# Side-chain swaps in a minibinder against a Vibrio MutT/nudix family protein

The site on this MutT/nudix family protein from Vibrio mixes two kinds of chemistry. Isoleucines and valines lie close to arginines, acidic residues and amides, so a binder has to cover nonpolar surface while accommodating neighbors that would otherwise be surrounded by water. The problem is which side chain to offer where.

Target sequence: MKHLATSVDPVVQAQKDFQTQVRLASRAIVLNKQNEVLALYTDRFDDYSLPGGGLRKGEDPIVGMIRELQEETGARNVHNIQPLGIYEEFRPQGTEVGQVVHMVSYCYACKVDDQLRKPTPEDYEIQNGSRPVWLDIHQAIAHNEQALMDPSHHGENLERETFLLRLAAKELLI

Starting binder, a helical design of 63 residues: MEGIYKAAKEIAEEKGLTQEEFYEMLVVLVEAEDDDTDPNEVAKEMGLEDKADLFEMYKEKAQ

Structure prediction before any mutation:
């Protein structure tokens, strides 16, 4: 897969010596015919994130992408899977100096049925209270861009998610 | 889910599947695992009932 971008947190960028732990993840960019993206809205951060998450040990990125889509959004009938590329980021791991997470996200575009299955109360509660929404991709981008301008906003993934949304709007609409 | 990719890839190589056919098989298998149901039932709902031999091969590998 091609390399999309690398983001280095300023805290990590300032460190000369650090130990990295690699974590693998998959992300799904899902657009419907109305140019709406399937996103997760999280009240605490007031932002939109893409479905996805950490891979289980030995889990293939495509398998993990499908699993996370189904678990987080209730999406079914995943099809037209297109590899987009790899997004890399280096973040501090907790508060310990010199400990860094190297997150490698395998990013895919795909389609799903517009009708999502309902999450169960237990599944919804386990998934941290975020909820799936379809919204216009330009509105999602504009919303996240405004959140990025607020230094008190602490959605950890906002830079990555907004980059991927911009990429999708540039390359996948039509 | 850990063995799904490996078994599906072996079947795809054995049967000479296209990448699209391989992805279709993966989707059926992952959805069937999540729903705890027969992959052939998921395949039928997705219009892939003509691919039943792939899912029979998968079941044999998963034993």
């Amino acid at each position: 897969m091609k390399h999309l971008a690398t983001s280095v947190d300023p805290v990590v960028q300032a460190q000369k010596d650090f130990q990295t732990q690699v974590r693998l993840a998959s992300r799904a960019i899902v657009l419907n015919k109305q140019n709406e993206v399937l996103a997760l809205y999280t009240d605490r951060f007031d932002d939109y994130s893409l479905p996805g998450g950490g891979l289980r040990k030995g889990e293939d990125p495509i398998v993990g992408m499908i699993r996370e889509l189904q678990e987080e959004t209730g999406a079914r009938n995943v099809h037209n899977i297109q590899p987009l590329g790899i997004y890399e980021e280096f973040r501090p791991q907790g508060t310990e100096v010199g400990q860094v997470v190297h997150m490698v996200s395998y990013c895919y575009a795909c389609k799903v049925d517009d009708q999502l299955r309902k999450p169960t109360p237990e599944d919804y509660e386990i998934q941290n209270g975020s909820r799936p929404v379809w919204l216009d991709i330009h509105q999602a981008i504009a919303h996240n861009e405004q959140a990025l301008m607020d230094p008190s906003h602490h959605g950890e993934n906002l830079e990555r998610e907004t980059f991927l949304l911009r990429l999708a709007a540039k390359e996948l609409l039509i | 889910m850990e063995g799904i990719y490996k078994a599906a890839k072996e079947i795809a190589e054995e049967k000479g599947l296209t990448q699209e056919e391989f992805y279709e098989m993966l989707v059926v298998l992952v959805e069937a695992e999540d729903d705890d149901t027969d992959p052939n039932e998921v395949a039928k709902e997705m219009g892939l009932e003509d691919k039943a031999d792939l899912f029979e091969m998968y079941k044999e590998k998963a034993q």

At the start, the binder's second helix supplies most of the interface. Its Tyr23, Val27 and Val30 meet nonpolar target residues, while its Glu31, Asp34 and Asp35 pair with target arginines. Binder Met1 and Tyr5 add contacts around target Val63.

All structures and binding changes here are computed by a model that evaluates predicted interfaces, and none is measured. Each variant makes one swap in the working design, meaning the best design so far, and is compared with it.

## Glycine in place of Val27

Glycine in place of binder Val27 is predicted to be harmful. The valine sits on the second helix and rests against target Ile66 and Val78, and without it the model cannot place the binder with confidence. Glycine removes the nonpolar side chain and also makes a helix more flexible, so either effect could be responsible. Val27 stays.

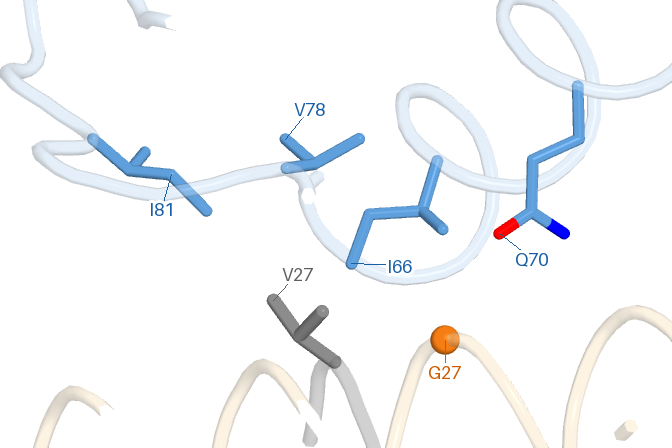
Glycine in place of binder Val27, with the old side chain in gray, the new residue in orange, and target Ile66, Gln70, Val78 and Ile81 in blue. Dashes in these pictures mark polar contacts in a single prediction; the description keeps to bonds found in a majority of the models.

## Tyrosine in place of Met46

With tyrosine in place of binder Met46, the variant comes out ahead in the prediction. The methionine, on the third helix, only grazes target Asn77, whereas the tyrosine lies against it, perhaps because a flat ring offers a broader surface. Elsewhere, binder Val30 gains contact with target Arg67, and binder Asp34 comes near the similarly charged target Glu71, so the effect may not be purely local. Tyr46 enters the working design.

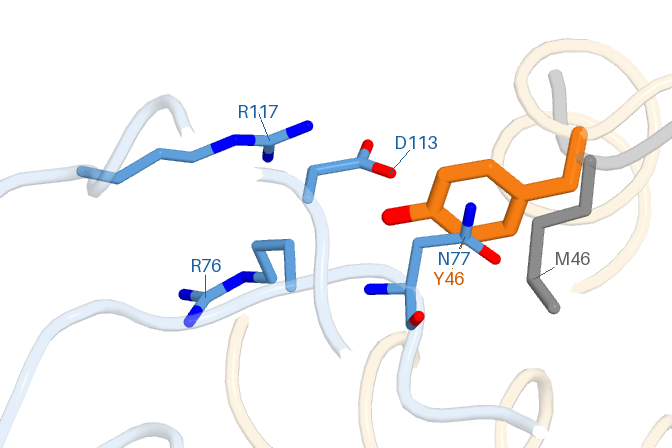
Tyrosine in place of binder Met46, near target Arg76, Asn77, Asp113 and Arg117.

## Serine in place of Tyr46

The variant with serine in place of binder Tyr46 scores below the working design. The ring that lay against target Asn77 is gone, and no reliable arrangement of the complex emerges. Serine keeps a hydroxyl but has little reach, which suggests that a hydroxyl alone cannot stand in for a larger side chain here. Tyr46 is kept.

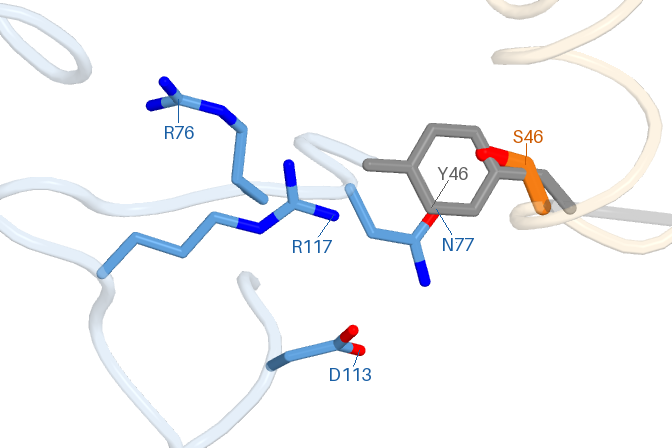
Serine in place of binder Tyr46, with target Arg76, Asn77, Asp113 and Arg117.

## Alanine in place of Tyr23

Alanine in place of binder Tyr23 is predicted to be strongly deleterious. From the second helix, the tyrosine covers target Ile62 and Ile81, while the alanine variant has no dependable docked position. Alanine suits helices well, so the likelier cause is that a methyl group cannot span the nonpolar surface that the ring covers. The tyrosine remains.

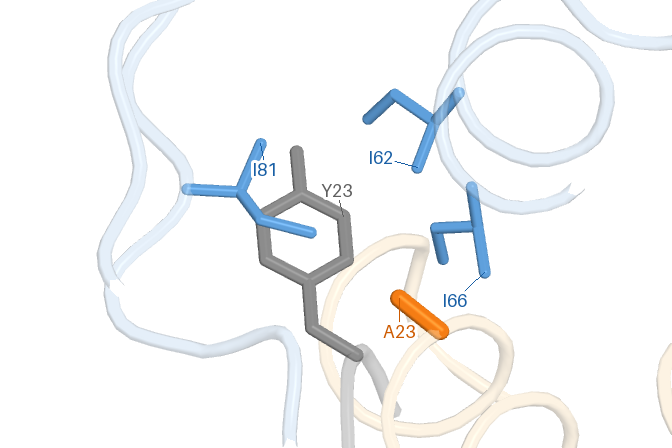
Alanine in place of binder Tyr23, beside target Ile62, Ile66 and Ile81.

## Serine in place of Glu31

Serine in place of binder Glu31 is predicted to be helpful. In the working design, this second-helix glutamate leans on target Gln70 and Arg76 and forms salt bridges with target Arg76 and Arg117. Serine trades these for a hydrogen bond to Gln70.

The contacts alone do not explain the gain. One possibility is that the salt bridges fail to repay the cost of confining a long, charged side chain among the binder's other acids. Ser31 is carried forward alongside Tyr46.

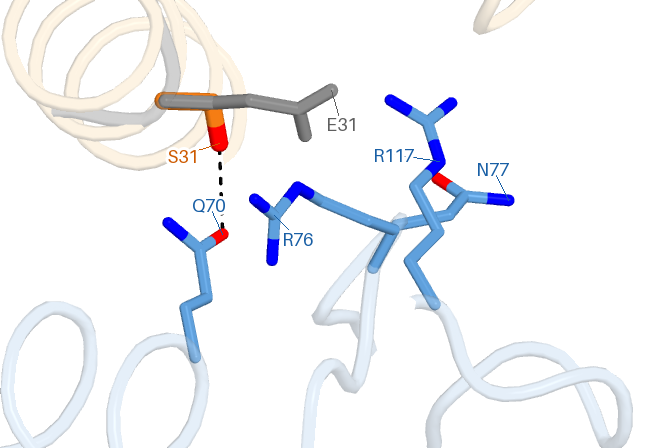
Serine in place of binder Glu31, with target Gln70, Arg76, Asn77 and Arg117.

## Asparagine in place of Asp35

Putting asparagine in place of binder Asp35 leaves the variant far behind in the prediction. The aspartate, on the second helix, forms salt bridges with target Arg76 and Arg117. With asparagine, the binder's placement becomes uncertain. The two side chains are nearly the same size, so the loss of negative charge is the most plausible reason. Asp35 is retained.

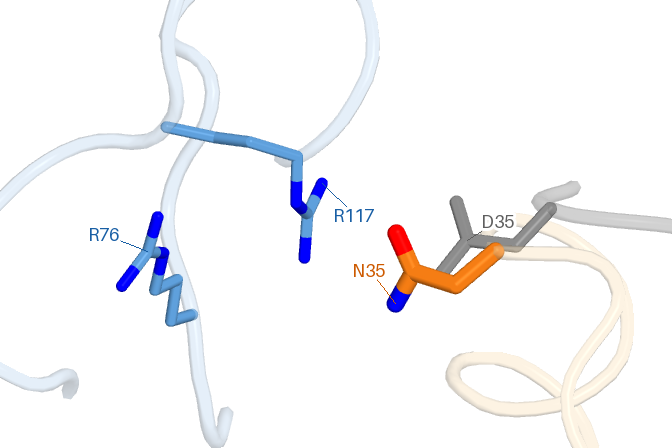
Asparagine in place of binder Asp35, near target Arg76 and Arg117.

## Aspartate in place of Val30

Aspartate in place of binder Val30 is predicted to be very harmful. The valine nestles against Val63, Ile66 and Arg67 on the target's helix, and the variant yields no trustworthy complex. A carboxylate in this spot would probably have to shed water against largely nonpolar surface, a cost that the nearby arginine apparently cannot offset. The swap is dropped.

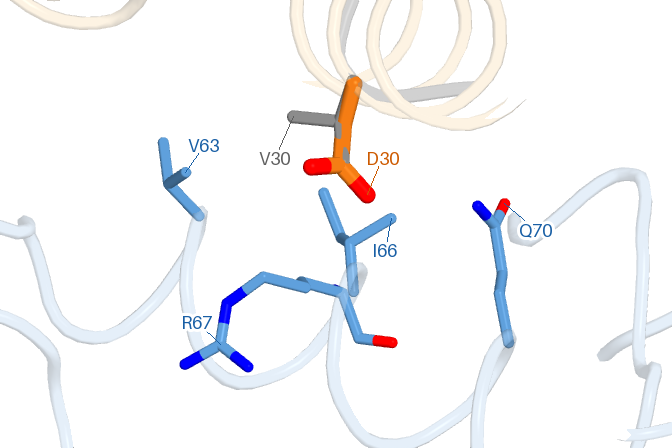
Aspartate in place of binder Val30, overlaid on the working design's pose, with target Val63, Ile66, Arg67 and Gln70.

## Leucine in place of Asp34

With leucine in place of binder Asp34, the variant scores far above the working design. Although this second-helix aspartate pairs with target Arg76 in the starting complex, by now its notable feature is its closeness to the negative charge of target Glu71. Leucine instead fits against target Arg67, Gln70 and Glu71.

The swap probably both relieves repulsion and adds packing. Long polar side chains have hydrocarbon stems, and together these can make a seat for a nonpolar residue. Leu34 joins Ser31 and Tyr46 in the working design.

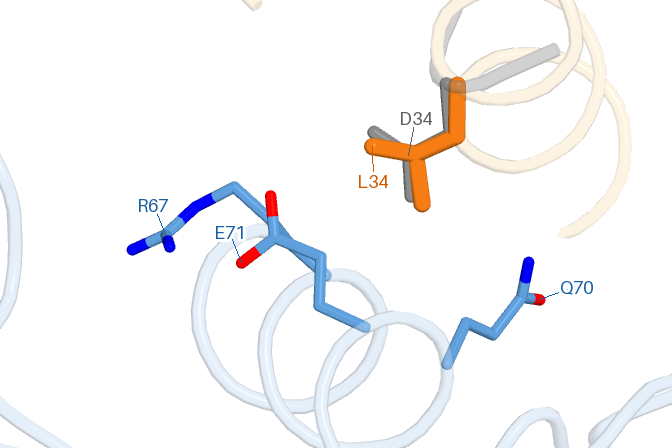
Leucine in place of binder Asp34, beside target Arg67, Gln70 and Glu71.

## Tyrosine in place of Met1

Tyrosine in place of binder Met1 comes out behind in the prediction. From the loop at the binder's N terminus, methionine touches target Val63 and Arg67. Tyrosine keeps Arg67 but exchanges Val63 for target Arg56, and binder Leu34 loses its contacts with target Arg67 and Glu71. The rigid ring may fit this corner less easily than a flexible chain, disturbing the packing nearby. Met1 stays.

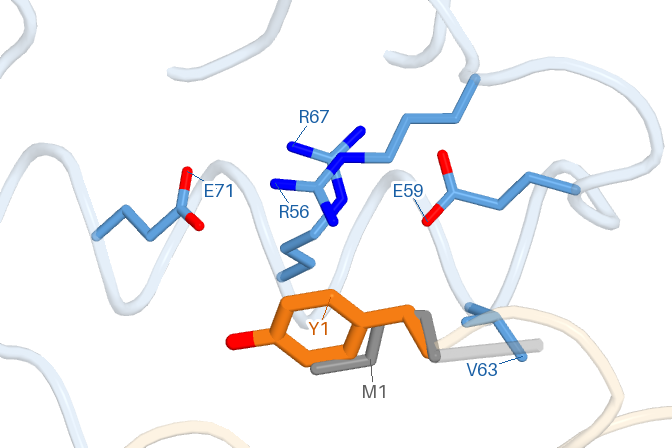
Tyrosine in place of binder Met1, with target Arg56, Glu59, Val63, Arg67 and Glu71.

## Leucine in place of Tyr5

Leucine in place of binder Tyr5 is predicted to be deleterious. The tyrosine reaches from the first helix to target Asp60 and Val63, but leucine meets only Asp60. Binder Met1 and Val30 also lose touch with target Arg67, as does binder Leu34 with target Glu71. These scattered losses suggest that the ring helps to seat the binder along the target's helix. Tyr5 is kept.

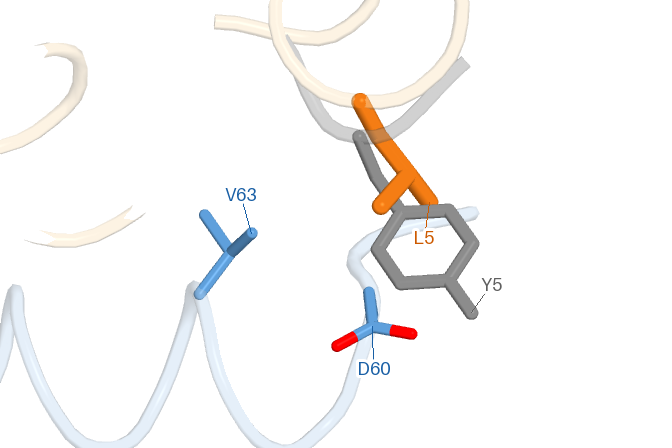
Leucine in place of binder Tyr5, near target Asp60 and Val63.

## Lysine in place of Glu45

The variant carrying lysine in place of binder Glu45 scores far below the working design. The glutamate, on the third helix, forms a salt bridge with target Arg117, while lysine finds no lasting partner on the target. Reversing the charge removes an attraction and may also make this face of the binder less suited to the arginine. Glu45 remains.

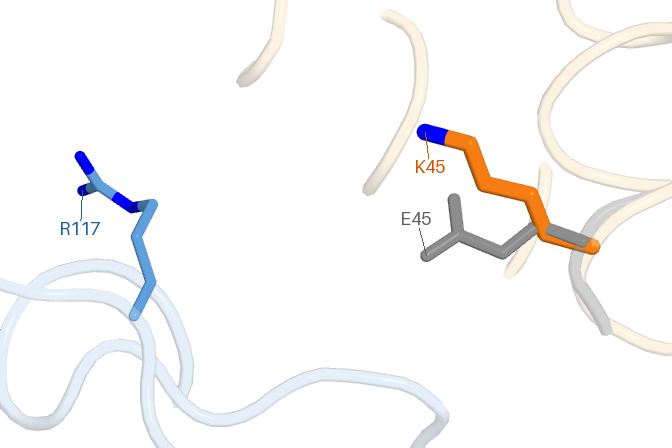
Lysine in place of binder Glu45, with target Arg117.

## Phenylalanine in place of Val30

Phenylalanine in place of binder Val30 is predicted to be highly deleterious. The ring keeps the valine's contacts with target Val63 and Ile66 but loses Arg67, and the binder shifts. Binder Tyr23 leaves target Ile81 and picks up target Val63 and Asp60, hydrogen bonding to the latter. Binder Tyr5 parts from Asp60, and binder Leu34 from Arg67.

The ring appears too bulky for the space. Taken with the aspartate variant, this suggests that position 30 calls for both compact size and nonpolar character. The valine stays.

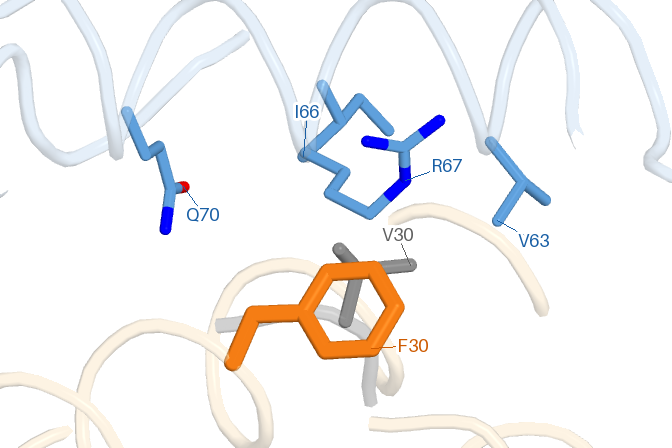
Phenylalanine in place of binder Val30, beside target Val63, Ile66, Arg67 and Gln70.

## Glutamate in place of Leu26

Glutamate in place of binder Leu26 comes out far behind in the prediction. The leucine, on the second helix, only brushes target Ile62, Val63 and Ile66. Glutamate brings a negative charge close to target Asp60, and binder Tyr5 loses contact with Val63. Repulsion and the cost of holding a charge beside nonpolar residues probably both contribute, so even a position with light contacts can be demanding. Leu26 is retained.

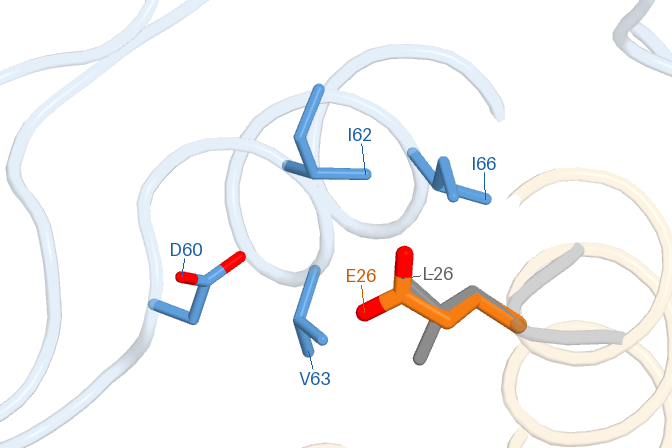
Glutamate in place of binder Leu26, with target Asp60, Ile62, Val63 and Ile66.

## Arginine in place of Leu34

Arginine in place of binder Leu34 is predicted to be severely harmful. Leucine lies against target Arg67, Gln70 and Glu71, whereas the arginine variant cannot be positioned with any assurance. Although arginine could in principle pair with Glu71, it would also sit near target Arg67 and Arg76, whose positive charges may repel it. Leu34 is kept.

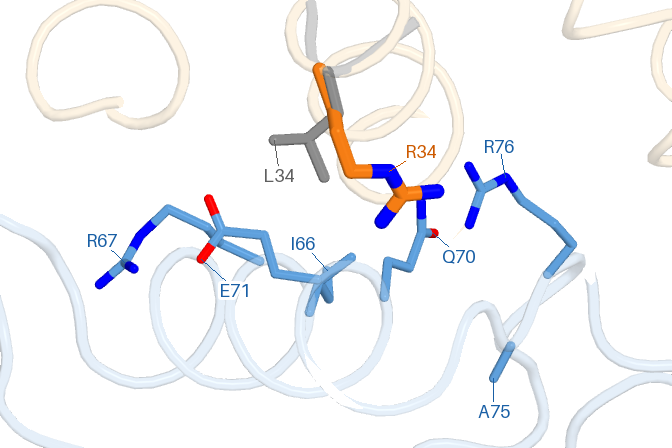
Arginine in place of binder Leu34, overlaid on the working design's pose, with target residues including Arg67, Gln70, Glu71 and Arg76.

## Phenylalanine in place of Leu34

With phenylalanine in place of binder Leu34, the variant scores below the working design. The ring still meets target Gln70 and Glu71 but touches target Arg76 instead of Arg67. Binder Val30 also loses Arg67, and the hydrogen bond from binder Ser31 to Gln70 disappears. Nonpolar character alone seems insufficient, with leucine's smaller, branched shape better at preserving the neighboring contacts. The leucine remains.

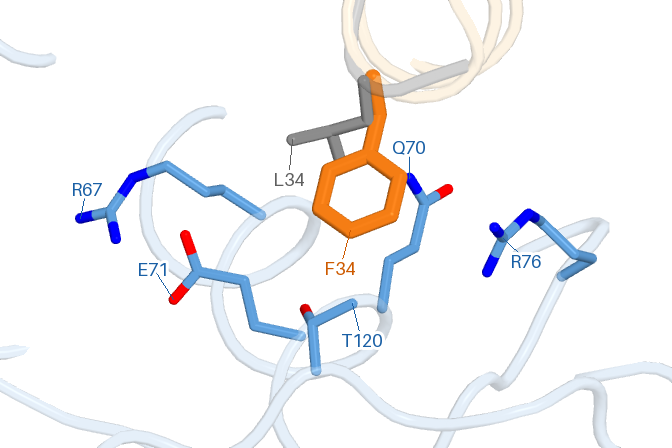
Phenylalanine in place of binder Leu34, near target Arg67, Gln70, Glu71, Arg76 and Thr120.

## Methionine in place of Tyr46

Restoring methionine in place of binder Tyr46 is predicted to be neutral. In the working design, tyrosine rests on target Asn77 and hydrogen bonds to its backbone. Methionine lacks that bond but now makes fuller contact with Asn77 than it does at the start. This may be why tyrosine's earlier advantage does not reappear with Ser31 and Leu34 present. The working design keeps Tyr46.

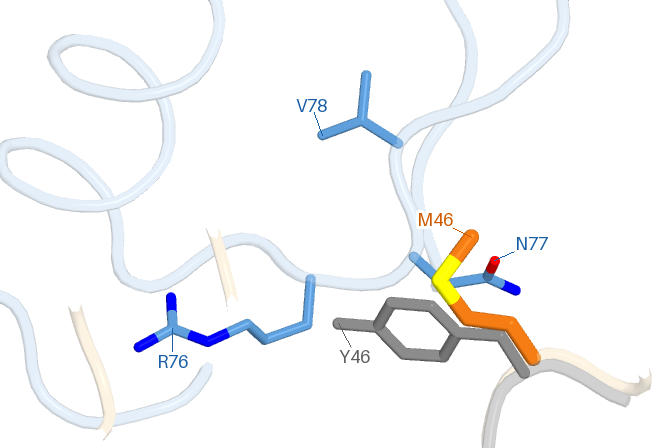
Methionine in place of binder Tyr46, with target Arg76, Asn77 and Val78.

## The final design and what the target favors

The best design of the series has serine in place of Glu31, leucine in place of Asp34 and tyrosine in place of Met46. It comes out far ahead of the starting binder in the prediction, and its interface is modelled with confidence.

Final sequence: MEGIYKAAKEIAEEKGLTQEEFYEMLVVLVSAELDDTDPNEVAKEYGLEDKADLFEMYKEKAQ

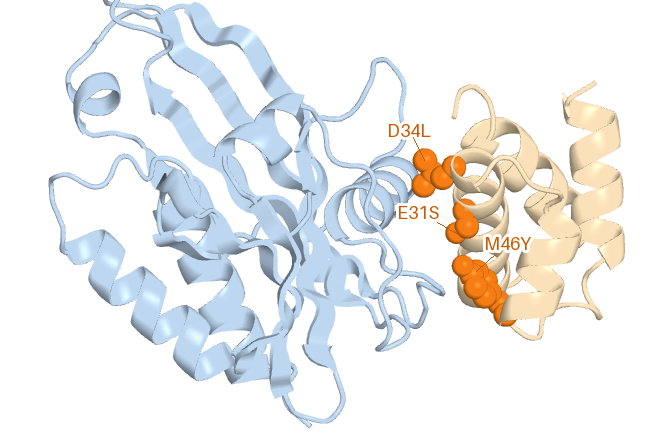
The whole final complex, with the target in pale blue, the binder in pale orange, and the changed binder side chains Ser31, Leu34 and Tyr46 as orange spheres.

The predictions favor a closely fitted nonpolar face over target Ile62, Val63, Ile66, Val78 and Ile81. On the binder, that means a large ring at Tyr23, compact nonpolar side chains at Val27 and Val30, and an uncharged Leu26, supported by the ring of Tyr5 and the flexible Met1. Around target Gln70 they favor a small hydrogen-bonding residue at binder position 31 and leucine at position 34. Negative charge is preferred at binder Asp35 and Glu45, facing target Arg76 and Arg117. Binder position 46 appears to need enough side chain to lie against target Asn77, and tyrosine and methionine serve about equally in the final setting.

The predictions disfavor trimming binder positions 23, 27 or 46 to very small residues, adding the tested aromatic rings at 1, 30 or 34, and neutralizing Asp35 or reversing the charge of Glu45. They also weigh against acids at 26 and 30, and against either aspartate or arginine at 34, where the target's charged side chains seem best met by a nonpolar one.